Our target was the Photosynthesis system II assembly factor Ycf48/Hcf136-like domain-containing protein from Pseudomonas.

Target sequence: MGALLISRDYGRSWQRLREEEDVAWNDVAILEDGRLVVVGEFGRILIGDLQGRQWEEPEPPVPGSLMSVQFRDAQNGVAVGLEGALLVTRDGGHSWESVDLGMADHLFDVLWIAHQGRWFISGAVGRWAFGGGEGWKTGVLDERSRAWHTRALVVGSDIWLAGADIGRWNGQRWSELQP

Starting minibinder: DRFLMATVSQTPEGPRIAILLEDDDGNLVADVYKLYEDGSVTFLERLKEEEFADGGVSFNLRLYRWNNQ

Every structure and outcome here was predicted by computation, not measured.

## Design 1

We began with S9->L + I17->W + L35->Y, all in the binder's strands. S9 had grazed target L153, I17 had rested on target W160 and I166, and L35 on V155 and W160. The predicted association deteriorated sharply relative to the parent, meaning the best design so far, so we kept the starting sequence.

W17 spread across target L153, W160, L161, A162 and I166, Y35 traded W160 for L153, and L9 made no lasting contact. The binder moved, and its V8 lost target A152, W160 and A162. Perhaps the larger rings crowded this hydrophobic patch.

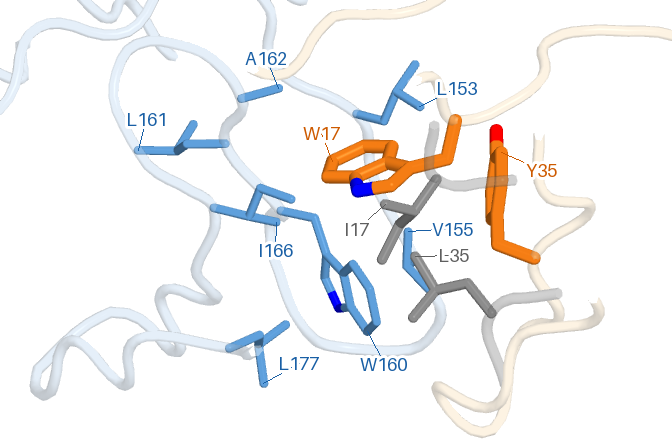
I17->W + L35->Y near target L153, V155, W160 and I166, with old side chains gray, new ones orange and target residues blue. Throughout, dashed lines are the polar contacts of just the one model drawn; a bond that most other predictions lack is treated as absent in the text.

## Design 2

Next came I17->L + L61->K. Binder I17 had lain against target W160 and I166, while the loop residue L61 had no regular partner. This variant was predicted to bind more strongly, and it became the parent.

The binder repositioned, with L17 keeping only I166. K61 formed a salt bridge with target D109 and hydrogen bonds to the backbone of M67 and F108, which binder R62 had held at the start. A lysine's positive tip suits a carboxylate and backbone carbonyls, a plausible source of the gain, although the substitutions were not separated.

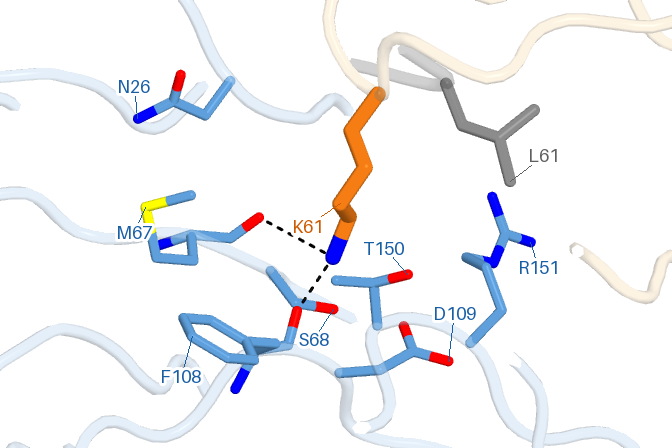
L61->K near target M67, F108, D109 and R151, with the old binder overlaid on the new pose.

## Design 3

D54->A + L63->A + R65->I changed a helix residue and two in the binder's tail, none in steady contact with the target. The result was a stronger predicted binder, and we carried all three forward.

A63 settled against target W25, D27 and V28, making backbone hydrogen bonds with W25 and N26. I65 paired with the backbone of target L5 and S7 and nestled among I6, V28, L36 and L50. A54 only brushed target Y10 and G11. Binder Y64, W66 and N67 also engaged, so a small side chain at 63 and a hydrophobic one at 65 probably let the tail lie down like an added strand.

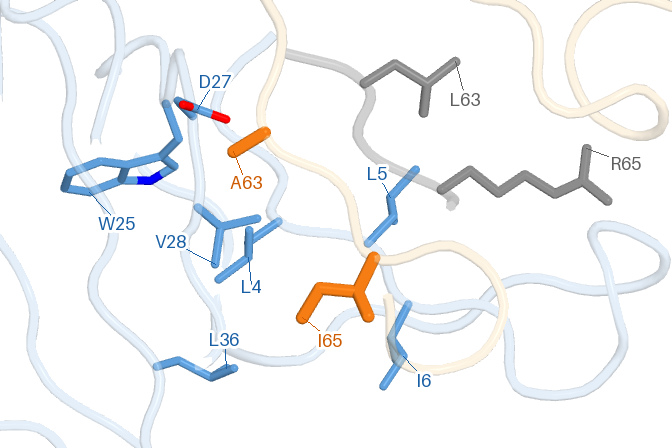
R65->I + L63->A near target I6, W25, V28 and L36, with the old binder overlaid on the new pose.

## Design 4

In F3->R + A63->L + N67->L, the outgoing F3 had touched target A164, A63 had sat against W25, D27 and V28, and N67 had hydrogen-bonded to S7 and Y10. Compared with the parent, the modelled binding was far worse.

R3 hardly reached the target, and L67 kept the S7 bond but lost Y10. L63 retained the alanine's neighbors, but its backbone bonds switched to target A3 and L5, and binder K61 lost target M67. The extra bulk may have nudged the tail out of place.

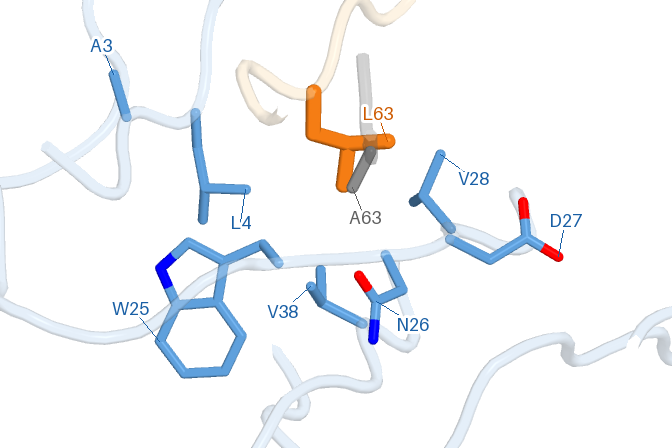
A63->L beside target A3, L4, W25, D27 and V28.

## Design 5

We then tried Y36->F + E37->R + D38->L + N68->S. Binder E37 had rested on target G156, while Y36 skimmed V155, D38 skimmed R168, and N68 lay loosely near I6, S7 and R8. The prediction classed this mutant as strongly affinity-reducing.

No reliable bound arrangement emerged, so contacts could not explain the loss. Removing two negative charges and adding a positive one near target R168 might have mattered.

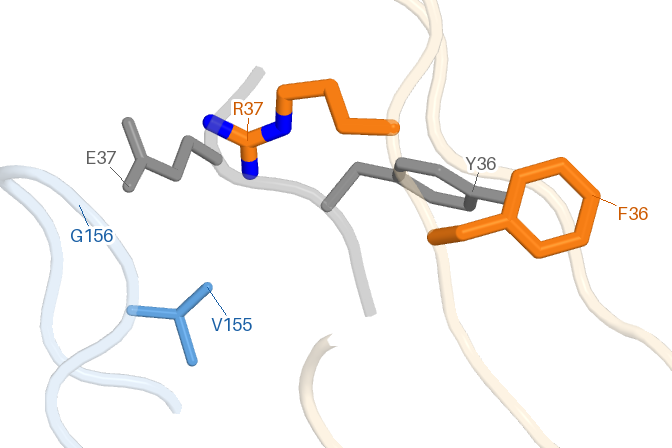
E37->R + Y36->F near target V155 and G156, with the variant overlaid on the earlier design's pose.

## Design 6

A6->V + R62->W + A63->L touched both ends of the binder. A6 had met target I166 and the backbone of G163, R62 had brushed W25 and N26, and A63 had been bonded to their backbone. Predicted association fell steeply.

V6 kept its contacts and added target A162 and D165, and W62 remained peripheral. L63, however, came away from the target, again suggesting little room there.

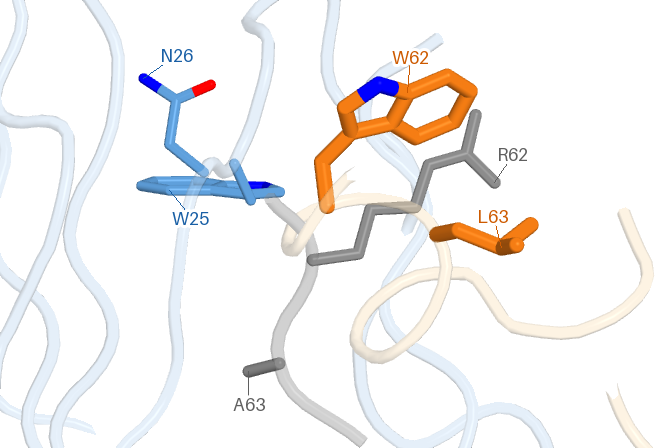
A63->L + R62->W near target W25 and N26, with the old binder overlaid on the new pose.

## Design 7

Here we had L35->F + R62->H + A63->L + Y64->V. Binder L35 had covered target V155 and W160, R62 and A63 had lain by W25 and N26, and Y64 against W14. The variant seemed, in the model, to bind much less strongly than the parent.

F35 and V64 kept their partners, and H62 just reached N26. But L63 was detached and the binder had moved. Leucine at 63 was the common thread in these tail disruptions, though it was never tested alone.

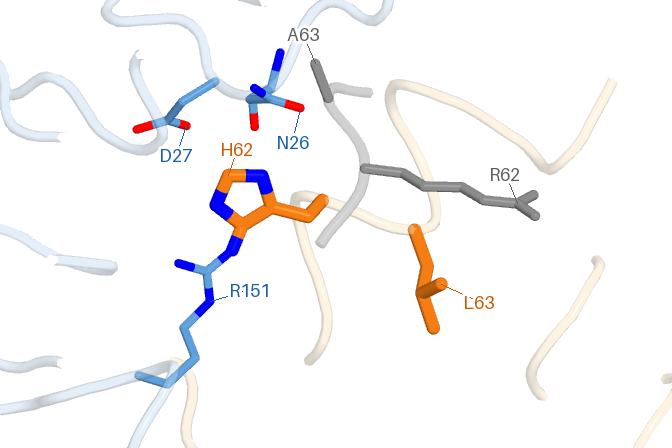
A63->L + R62->H near target N26, D27 and R151, with the old binder overlaid on the new pose.

## Design 8

The next set was I19->L + E50->S + N67->D. Binder I19 had touched target I166, the helix residue E50 had no steady partner, and N67 had bonded to target S7 and Y10. This was predicted to be about as effective a binder as the parent, which we retained.

L19 still met I166, and S50 stayed uninvolved. D67 kept the S7 backbone bond, exchanged Y10 for I6 and L50, and formed a salt bridge with target R8. The charges matched, but the gains and losses may have cancelled.

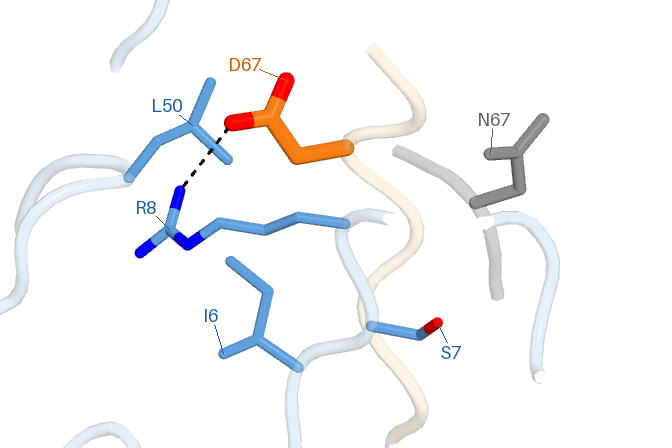
N67->D near target I6, S7, R8 and L50, with the old binder overlaid on the new pose.

## Design 9

With F3->L + E37->K, we replaced binder residues that had leaned on target A164 and G156, respectively. The computed binding was judged worse than the parent's.

L3 only grazed A164 and P179, while K37 stayed on G156. Either the loss of the aromatic ring or the charge reversal could have been responsible.

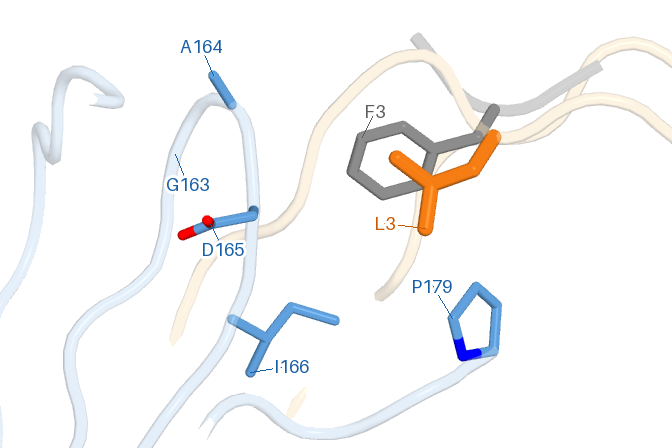
F3->L near target G163, A164, I166 and P179.

## Design 10

Y64->M + I65->S returned to the tail. Binder Y64 had lain against target W14, and I65 among I6, V28, L36 and L50, its backbone paired with L5 and S7. We saw a large predicted reduction in affinity.

M64 lost its footing, S65 merely brushed W14, and the binder moved, pulling its A63 off target W25. A small polar serine cannot fill a hydrophobic pocket, so the tail had probably lost an anchor.

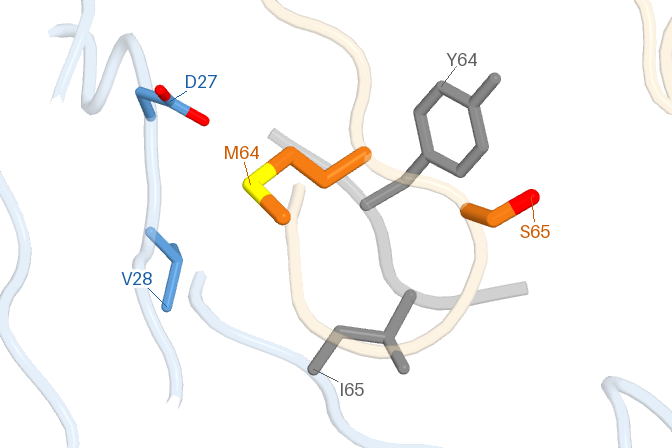
I65->S + Y64->M near target D27 and V28, with the old binder overlaid on the new pose.

## Design 11

A6->L + A63->M replaced two binder alanines, one against target G163 and I166, the other against W25, D27 and V28. The modelled association weakened drastically.

The binder could not be placed with any certainty. Both alanines had sat where the two backbones hydrogen-bonded, so longer side chains may have held the chains apart.

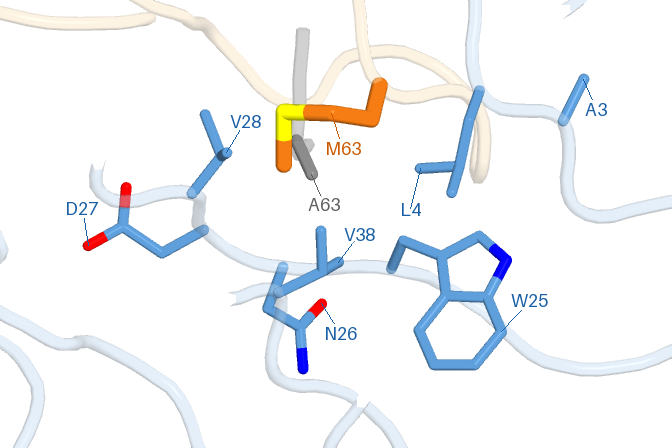
A63->M near target L4, W25, N26, D27 and V28.

## Design 12

Then came A54->P + Y64->R + N68->M. Binder A54 had lightly touched target Y10 and G11, Y64 had rested on W14, and N68 had hovered near I6, S7 and R8. This variant was expected to bind less strongly than the parent.

P54 and M68 found no stable partners, R64 only skimmed target L5 and W14, and binder K61 lost its bonds to target M67 and F108. Weaker packing against W14, or a proline straining the helix, may have unsettled the tail.

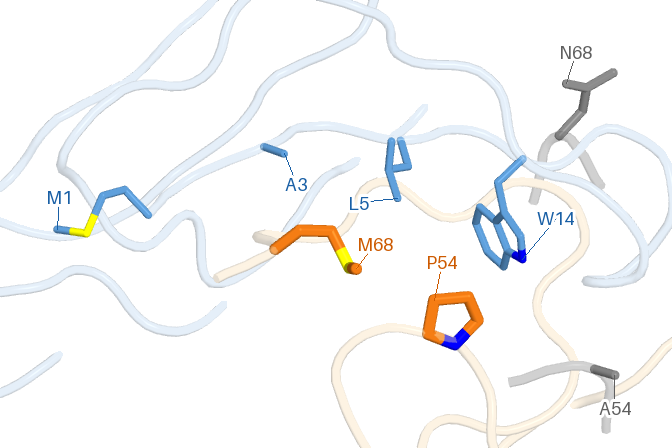
N68->M + A54->P with target M1, A3, L5 and W14, the old binder overlaid on the new pose.

## Design 13

We moved to V41->T + A53->L + W66->Y + N67->D. Binder V41 had contacted target W160, A53 had just reached G11 and W14, W66 had lain on Y10 and W14, and N67 had bonded to S7 and Y10. The variant was a stronger predicted binder and became the parent.

T41 eased away from W160, while the helix residue L53 now pressed against W14. Y66 fitted against Y10, G11 and W14, D67 made its salt bridge with R8, and binder N68 bonded to the Y10 backbone. Since D67 had brought no net gain in design 8, better packing around W14 was an attractive, though unproven, explanation.

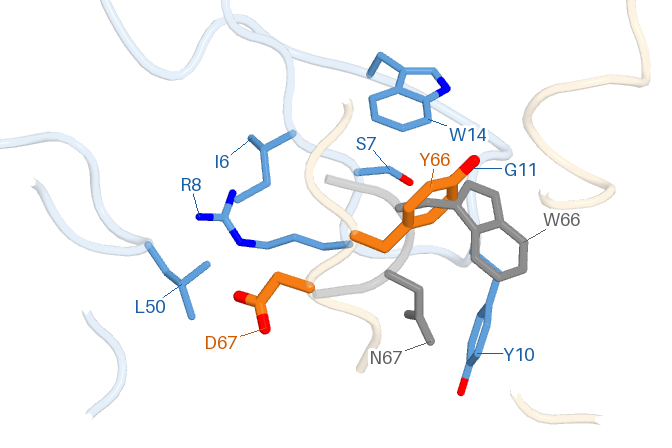
W66->Y + N67->D near target S7, R8, Y10, G11 and W14.

## Design 14

On this parent we tested A63->K + N68->I. Binder A63 had sat against target W25, D27 and V28, and N68 had bonded to the Y10 backbone. Predicted binding came out far worse.

K63 made only glancing contacts and no salt bridge with D27, while I68 touched Y10 without the hydrogen bond. Binder L53 also lost target W14, and K61 lost M67 and F108. At 63, size seemed to matter more than a complementary charge.

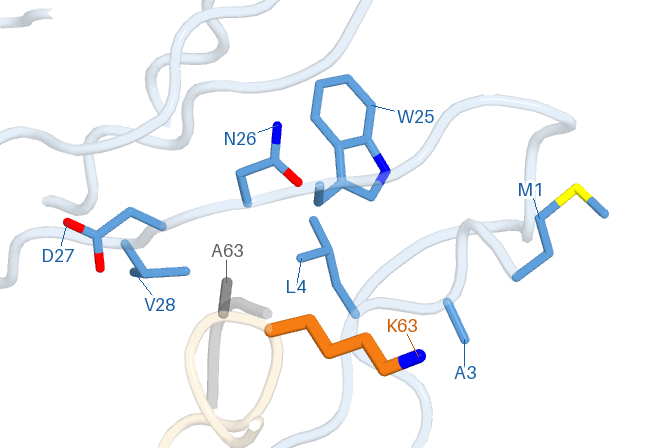
A63->K near target M1, L4, W25, D27 and V28.

## Design 15

In F3->G + A54->P + A63->E, binder F3 had covered target A164, A54 had brushed Y10, G11 and R12, and A63 had adjoined W25, D27 and V28. The model marked this mutant as severely affinity-reducing.

G3 lost contact, P54 met G11, and E63 kept only a backbone link, now to target L5. Binder R62 gained a salt bridge with target D27, but K61 lost the one with D109. Glutamate was probably too large for the site and may also have been repelled by D27.

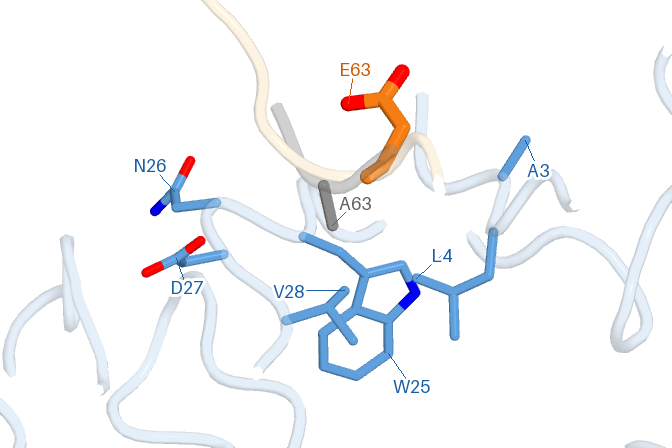
A63->E near target L4, W25, N26, D27 and V28.

## Design 16

G39->S + A54->K altered two marginal binder positions, G39 near target W160 and R168, and A54 near Y10, G11 and R12. The predicted association held about steady, and the parent stayed.

S39 hydrogen-bonded to target D158 and R168, and K54 lay along G11 and R12. These additions brought no evident benefit, perhaps because polar groups at an interface's edge bond just as well with water.

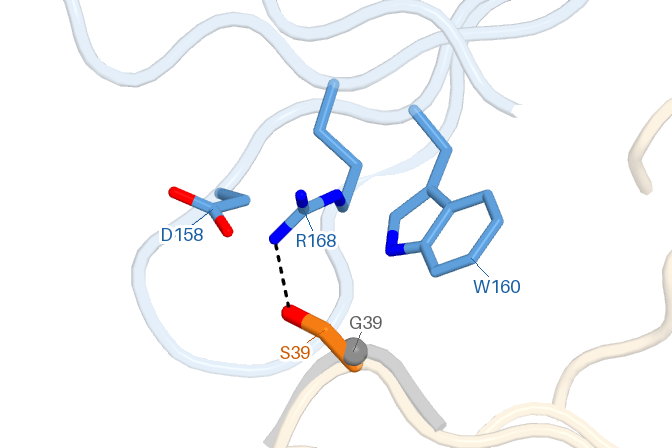
G39->S beside target D158, W160 and R168.

## Design 17

A63->Y + N68->S replaced the binder alanine against target W25, D27 and V28, and the asparagine bonded to Y10. The variant was predicted to bind less strongly than the parent.

Y63 moved over to target L5, S68 only grazed Y10, and binder K61 lost target M67 and its bond to T150. Once more, a larger residue at 63 appeared to displace the tail.

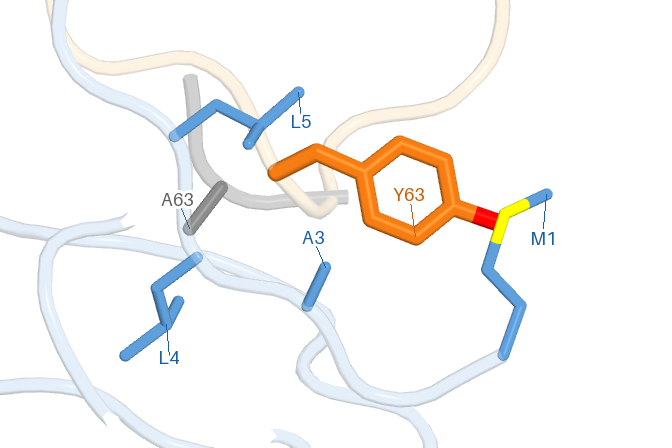
A63->Y near target M1, A3, L4 and L5, with the old binder overlaid on the new pose.

## What the predictions favored

The best overall was design 13, with a confidently modelled interface and far better predicted binding than the start. It carried I17->L + V41->T + A53->L + D54->A + L61->K + L63->A + R65->I + W66->Y + N67->D.

Final sequence: DRFLMATVSQTPEGPRLAILLEDDDGNLVADVYKLYEDGSTTFLERLKEEEFLAGGVSFNKRAYIYDNQ

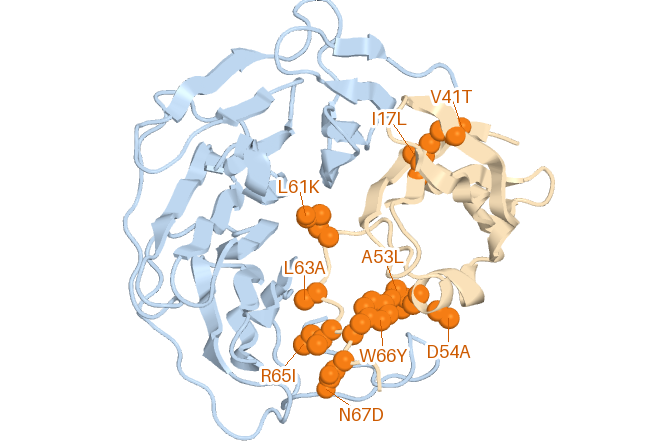
The whole final complex, with the target pale blue, the binder pale orange and side chains that differ from the start as orange spheres.

So what did this target want? Substitutions always came in groups, so the lessons were inferences. On the hydrophobic patch around target L153, V155, W160 and I166, the predictions favored modest nonpolar side chains: binder A6, V8, L17, I19 and L35, with F3 alongside on target A164.

Along the tail, they favored lysine at 61 for target D109 and the nearby backbone, alanine at 63 against target W25, D27 and V28, and a branched hydrophobic residue at 65 against target I6 and V28. Binder L53, Y64 and Y66 supplied nonpolar and aromatic surfaces for target W14. Aspartate at 67 suited target R8, without clear evidence of a benefit on its own.

Above all, the predictions argued against anything larger than alanine at binder position 63. They also disfavored designs with a small polar residue at 65, added bulk at 6, rings at 17 or 35, a positive charge at 37, or replacements for F3 or Y64. Extra contacts counted for little when the tail lost its backbone pairing or K61 was pulled from its site.